Researcher: The target is methylated-DNA--[protein]-cysteine S-methyltransferase from Pseudomonadota.

Target sequence: MKNSVPTVYFEGPFCNLKIIQKNNTLHYIDFVSQSDALQTTHDQLLKETLKQIRQYLKNADFPFDLPISPQGTEFQHRVWAALQKIPVGKVKTYGELAKELHSSPRAIGNACRRNPIPLIIPCHRVISAQGIGGFAGQTQGSRITIKQQLLHHEGVNPLY

Starting binder: MKKIEFFSPEERLRYLRGWANFLYLESKGVENNPSMKKLLAKFNPEDREDYLKIFRKIKKRAAQ

Co-folded model of the target and the binder:
């Protein structure tokens, strides 16, 4: 803990987060199991990140304004930039994004799966034409439940 | 406009408890705050009633 990059944990109403900053930008967010790890930090960016996450949880319309530095290919960056344009309460299908980016739904899905900063880069707002789709590297399991709850919070029922 | 639907009773209970605990701490126990109003608007009547029971139980326990 002491010798790692600045890291903080957050226990939310339906998910727990591990948040890592690097070079004064958000680098990585992961959904983790319940933990008694410290939810406080001296790092100013991580403090601001926790503040904005709490504001988002109190009101889904809260616009995140945080510096991010996701690492990836040029294509991944194009996909992640397109995700950031999807407003709260709206979704797009993998096919719709594929048309916008002159790509395929599989390629879009792969880029979404590789999103290193979920929540802030809203890959949960991309769904399959037939249902909720995958999330954070899973097509089933606990992370799909988190996607559903993020969409519920944002006023979207993913079953429909 | 559309009300939240849950896949299982377990998911439902986790959702209601998680939100009740979170909003209790963030509001310092104040009922009928803007965040709670926005959340409750998404619930059907049964879920709303169960949420409020949970919230008030947390509040009562904290007062003891």
């Amino acid at each position: 803990m002491k010798n790692s990059v600045p890291t903080v944990y957050f226990e939310g109403p339906f998910c727990n987060l591990k948040i890592i900053q690097k070079n004064n930008t958000l680098h990585y967010i992961d959904f983790v199991s319940q933990s008694d790890a410290l939810q406080t930090t001296h790092d100013q960016l991580l403090k601001e990140t926790l503040k904005q996450i709490r504001q988002y949880l109190k009101n889904a319309d809260f616009p995140f304004d945080l510096p991010i530095s996701p690492q990836g290919t040029e294509f991944q960056h194009r996909v992640w930039a397109a995700l950031q344009k999807i407003p709260v309460g709206k979704v797009k299908t993998y096919g719709e994004l594929a048309k916008e980016l002159h790509s395929s739904p599989r390629a879009i899905g792969n880029a979404c799966r590789r999103n290193p900063i979920p929540l802030i880069i809203p890959c949960h707002r991309v769904i399959s034409a037939q249902g909720i789709g995958g999330f954070a590297g899973q097509t089933q399991g606990s992370r799909i439940t988190i996607k559903q709850q993020l969409l519920h919070h944002e006023g979207v029922n993913p079953l429909y | 406009m559309k009300k939240i639907e849950f896949f299982s009773p377990e998911e439902r209970l986790r959702y209601l408890r998680g939100w009740a605990n979170f909003l209790y701490l963030e509001s310092k126990g104040v009922e009928n705050n803007p965040s709670m109003k926005k959340l409750l608007a998404k619930f059907n009547p049964e879920d709303r009633e169960d949420y409020l029971k949970i919230f008030r139980k947390i509040k009562k326990r904290a007062a003891q």

Modeller: All structures and binding outcomes here are predictions, with no experimental measurements behind them.

Researcher: Binder K57, in helix 3, makes no lasting contact with the target. Does the K57E design hold on more tightly?

Modeller: Seemingly not; its predicted grip stays similar. E57 makes no lasting contact either, which probably explains why reversing the charge matters little. The starting design remains the best so far.

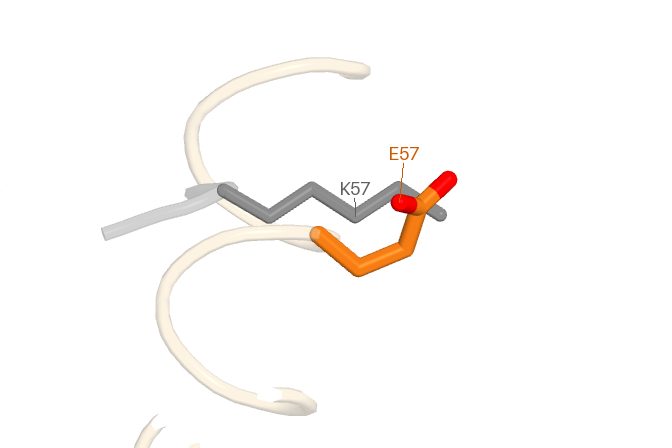
K57E, with no target residue near enough to draw; close-ups show the old side chain in gray, the new in orange and target residues in blue. Each close-up shows one of several predicted models, with close polar atoms joined by dashes; the text follows the consensus of the predictions, so the two can differ.

Researcher: Binder F7, in the N-terminal loop, rests against target Q148 and L159. How would binding shift with F7M?

Modeller: It would likely weaken sharply. The binder can no longer be placed reliably on the target. Flexible methionine may be a poor substitute for a flat, rigid ring.

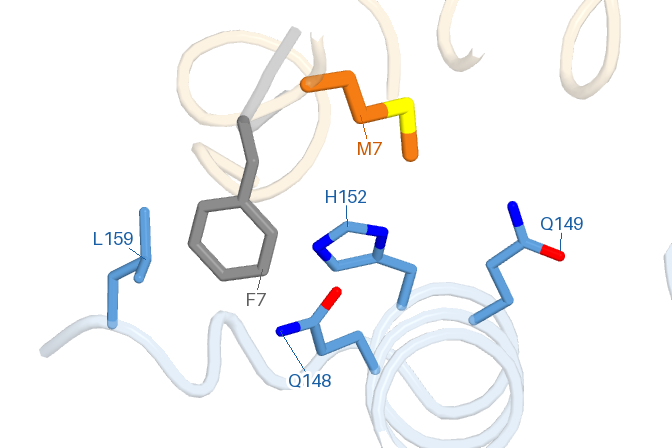
F7M laid onto the earlier design's position, beside target Q148, Q149, H152 and L159.

Researcher: Binder R14, in helix 1, grazes target P13 and T145. Is binding better or worse with R14T?

Modeller: Most likely neither. T14 just brushes target Q149, suggesting a peripheral position. Elsewhere, binder E5 and F6 gain contacts while E26 loses its salt bridge to target K58.

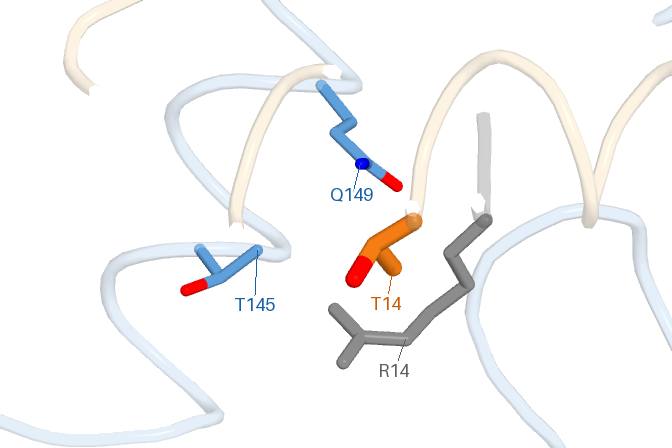
R14T with target T145 and Q149.

Researcher: Binder S35, in helix 2, touches target K58 and hydrogen-bonds to its backbone. Does S35L raise, lower or preserve binding?

Modeller: It is predicted to preserve it. Leucine still lies against K58 but cannot make that bond. Gains elsewhere, including a hydrogen bond from binder E11 to target T145, may compensate.

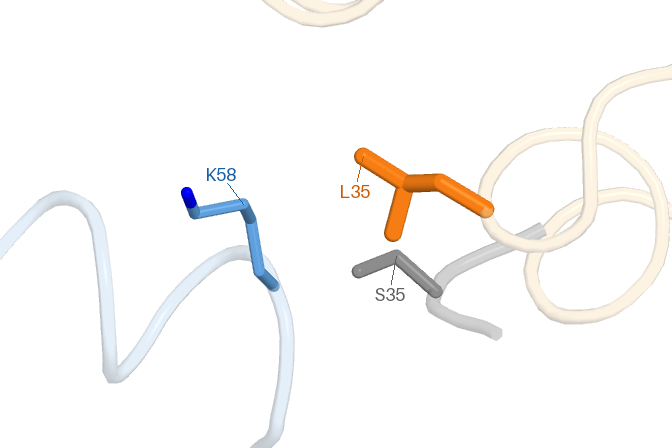
S35L with target K58.

Researcher: Binder K2, in the N-terminal loop, has no persistent target contact. Does the K2A design grip more firmly?

Modeller: Seemingly yes, and it becomes the best design so far. A2 only skims target H152 and N157, but binder K42 gains a backbone hydrogen bond to H152 and leans on target H153, while binder F43 meets H152. Removing a long, charged side chain may let the binder settle better there.

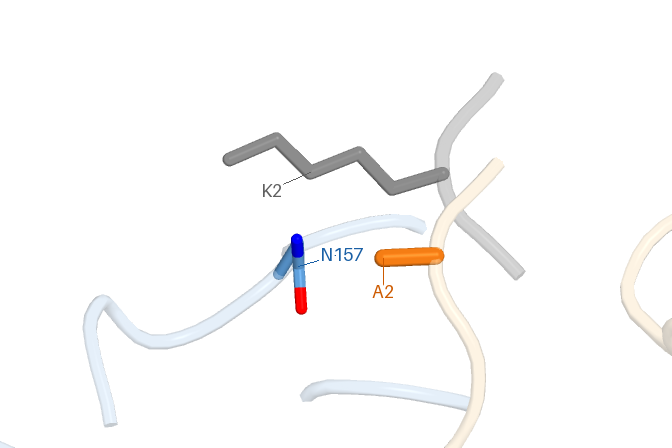
K2A near target N157, with the old binder laid onto the new position.

Researcher: With K2A carried forward, binder F7 only brushes target G141 and T145. What would F7A do to binding?

Modeller: It would likely weaken it. A7 has no lasting contact, and binder K42 and F43 lose their new links to target H152. The ring may organize the loop, mattering more than its light contacts suggest.

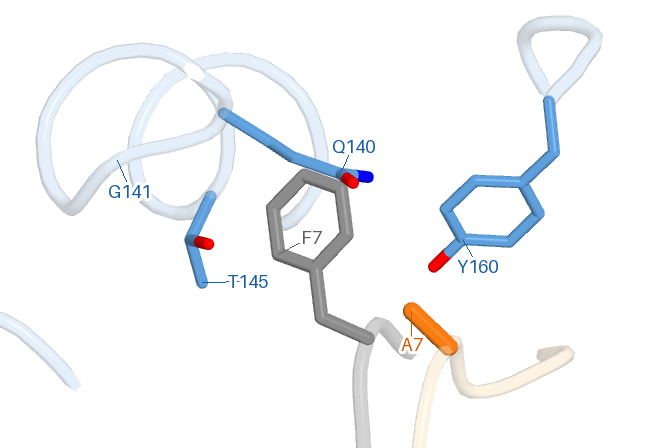
F7A with target Q140, G141, T145 and Y160.

Researcher: Binder F6, in the same loop, lightly touches target Q149. Does F6W make binding worse or better?

Modeller: Most likely neither. W6 grazes target P158, and binder F7 and Y15 gain packing on target Q148 and H152, respectively. The larger ring apparently fits but finds little to grip.

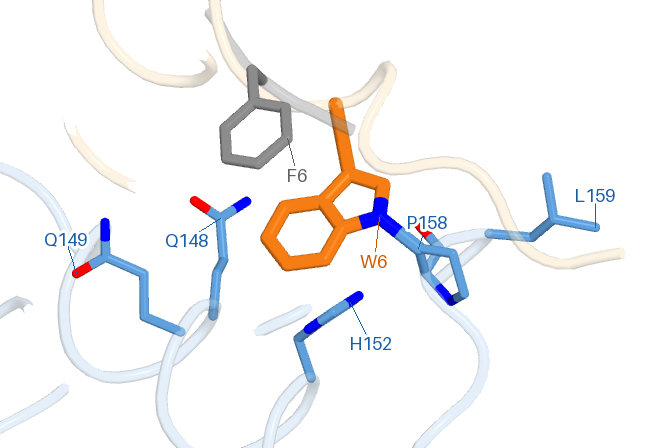
F6W with target Q148, Q149, H152, P158 and L159, the old binder laid onto the new position.

Researcher: In the best design so far, binder S35 simply rests against target K58. Does S35F raise, lower or preserve binding?

Modeller: It preserves it, by prediction. Phenylalanine touches the same lysine and finds no new partner, so the extra bulk seems to add nothing.

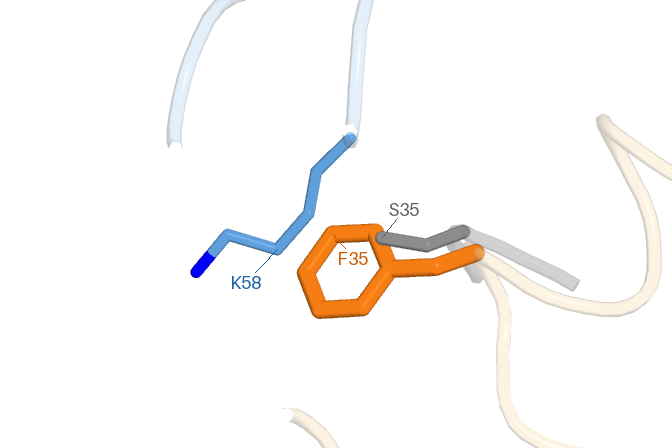
S35F with target K58.

Researcher: Binder E11, in helix 1, sits against target T145 and hydrogen-bonds to it. Does the E11N design hold on more tightly?

Modeller: Seemingly not; its predicted grip loosens. N11 only grazes target T145 and Q149, and binder K38, K42 and F43 also lose contacts. The shorter, neutral asparagine probably cannot reach far enough to keep the bond.

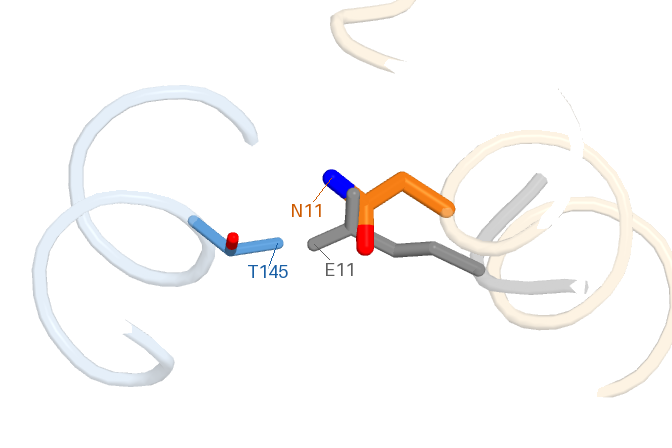
E11N with target T145.

Researcher: How would binding shift with S35N, at the binder serine beside target K58?

Modeller: It would likely weaken. N35 still touches K58, but binder K38 loses its hydrogen bond and packing with target N59. Since leucine and phenylalanine are tolerated, size is an unlikely cause; asparagine's polar amide or its poor fit in helices may be responsible.

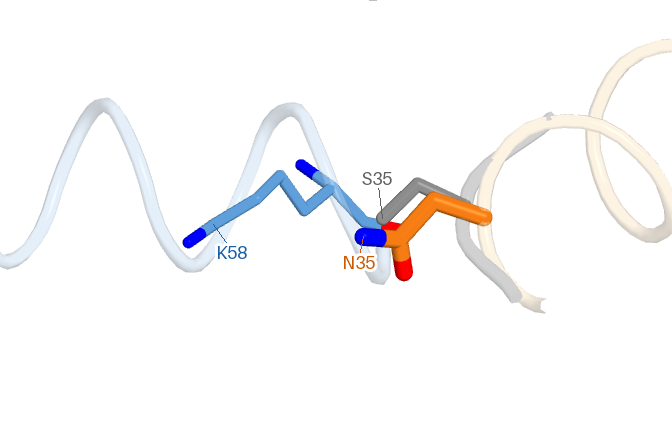
S35N with target K58.

Researcher: Binder Y15, in helix 1, lies against target F14 and Q149 and hydrogen-bonds to target H152. Is Y15M better or worse for binding?

Modeller: Most likely neither. M15 keeps only the Q149 contact, but the binder repositions and its F7 packs against target Q148 and Q149, perhaps making up the loss.

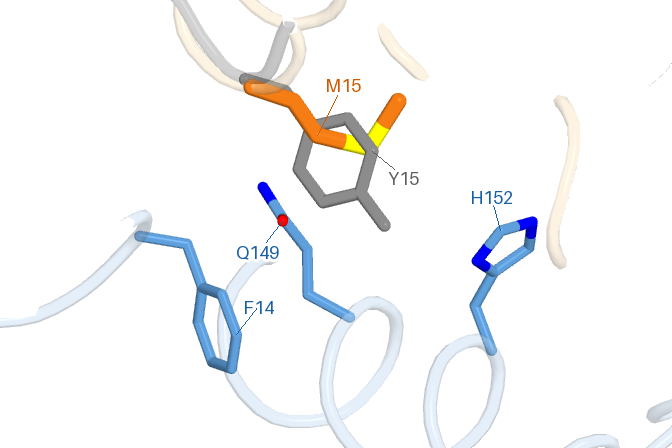
Y15M with target F14, Q149 and H152.

Researcher: Binder W19, in helix 1, nestles among target P13, F14, L57 and H153. Does W19F raise, lower or preserve binding?

Modeller: It lowers predicted binding. F19 touches the same residues, but the binder shifts. Its K38 loses the hydrogen bond to target N59, and its K42 loses the one to target H152. The smaller ring probably fills this largely hydrophobic patch less well.

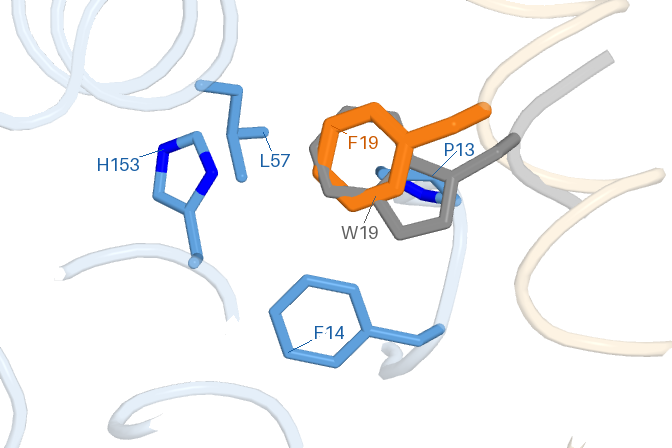
W19F with target P13, F14, L57 and H153.

Researcher: Back at binder F7, which skims target G141 and T145, does the F7T design bind more tightly?

Modeller: Seemingly not; its predicted grip loosens greatly. T7 has no lasting contact, the binder moves, and its K42 and F43 lose contacts around target H152. Methionine, alanine and threonine all fare worse, suggesting that the aromatic ring helps seat the binder.

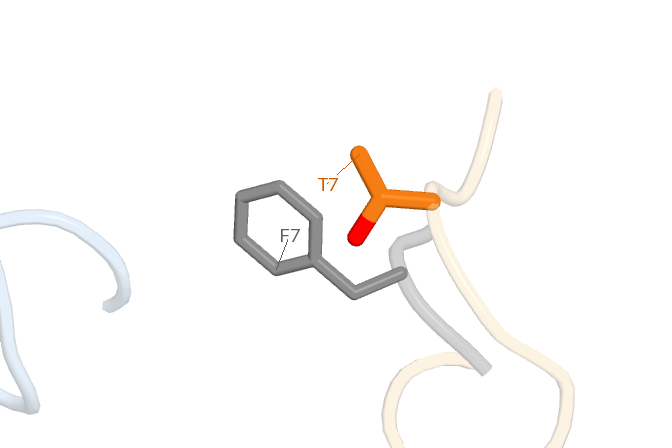
F7T, with the old binder laid onto the new position and no target residue near enough to draw.

Researcher: Binder K38, in helix 2, touches target N59 and hydrogen-bonds to it. How would binding respond to K38R?

Modeller: It would probably strengthen, making this the best design so far. R38 stays against N59 but hydrogen-bonds to the backbone of target K58, and binder K42 gains a hydrogen bond to target H153. Arginine's longer reach and broad hydrogen-donating tip plausibly suit that backbone carbonyl.

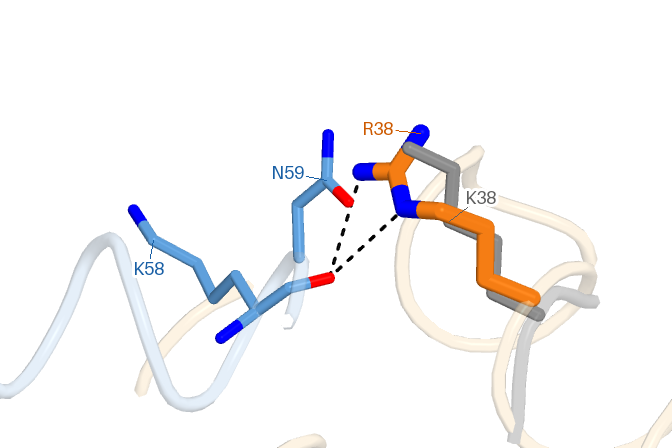
K38R with target K58 and N59.

Researcher: With K2A and K38R in place, binder R38 engages the target's K58 backbone and N59. Is binding worse or better with R38A?

Modeller: Worse, most likely. A38 keeps neither contact, presumably because a methyl group cannot span the gap or donate a hydrogen bond.

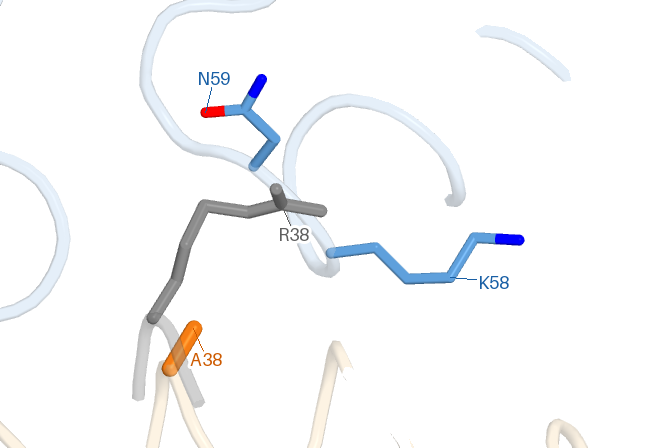
R38A with target K58 and N59.

Researcher: Does R38F, replacing that same arginine at target K58 and N59, raise, lower or preserve binding?

Modeller: It is expected to lower it. F38 lies against target N59, A60 and H153, but the K58 backbone bond is gone, as is binder K42's hydrogen bond to H153. Hydrogen bonding appears to be worth more here than broader packing.

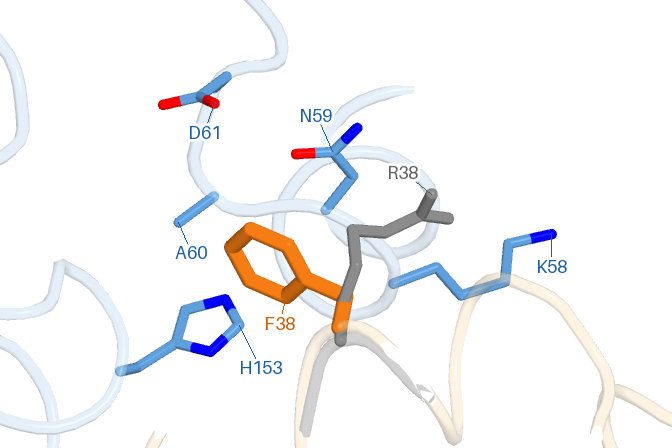
R38F with target K58, N59, A60, D61 and H153.

Researcher: Binder S35 still rests against target K58. Does the S35A design hold on more tightly?

Modeller: Seemingly yes, and it becomes the best design so far. A35 touches the same lysine, so the contacts do not explain the gain. Alanine may stabilize helix 2 while offering a compact nonpolar surface, although it alone among the mutations at this position is paired with R38.

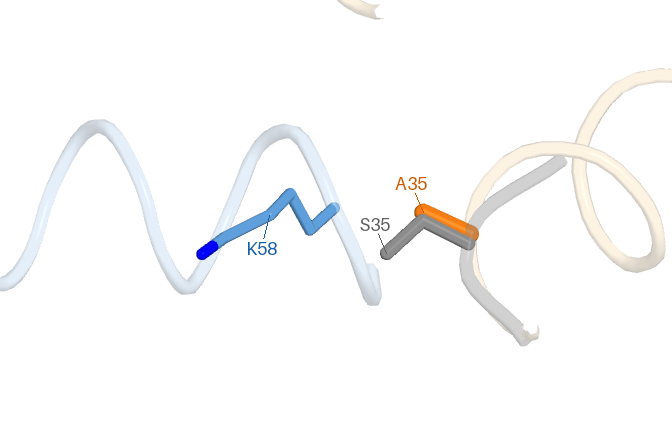
S35A with target K58.

Researcher: Which design is best overall?

Modeller: The one combining K2A, K38R and S35A. It is predicted to bind far better than the starting design, with a confidently modelled interface.

Its sequence is: MAKIEFFSPEERLRYLRGWANFLYLESKGVENNPAMKRLLAKFNPEDREDYLKIFRKIKKRAAQ

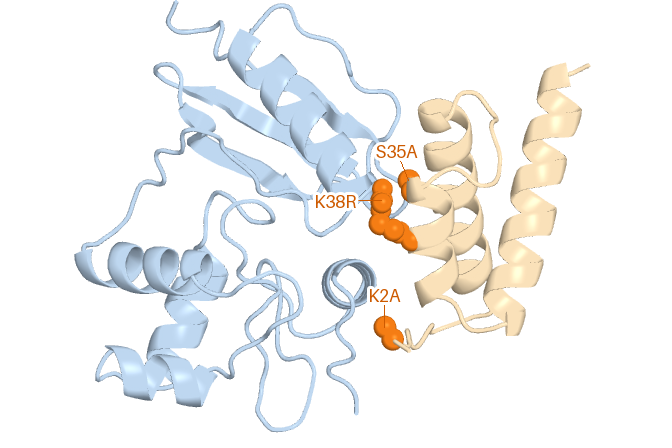
The final complex, with the target pale blue, the binder pale orange and side chains that differ from the start as orange spheres.

Researcher: What does this target want from a binder?

Modeller: The predictions favor large aromatics on the patch around target P13 and L57. Binder W19 and F22 cover it, and tryptophan beats phenylalanine at 19. Polar contacts surround this center: binder E11 bonds to target T145, R38 to the target's K58 backbone, and E26 forms salt bridges with target R54 and K58. Binder I4, Y15, K42 and F43 gather around target H152. Of these residues, I4, F22, E26, K42 and F43 are never mutated, so their roles rest on modelled contacts alone.

The predictions also favor alanine at binder positions 2 and 35, and keeping F7 despite its light contacts. Positions 6, 14, 15 and 57 tolerate the mutations tried. They argue against nonaromatic residues at 7, a smaller ring at 19, asparagine at 11 or 35, and side chains that cannot donate a hydrogen bond at 38.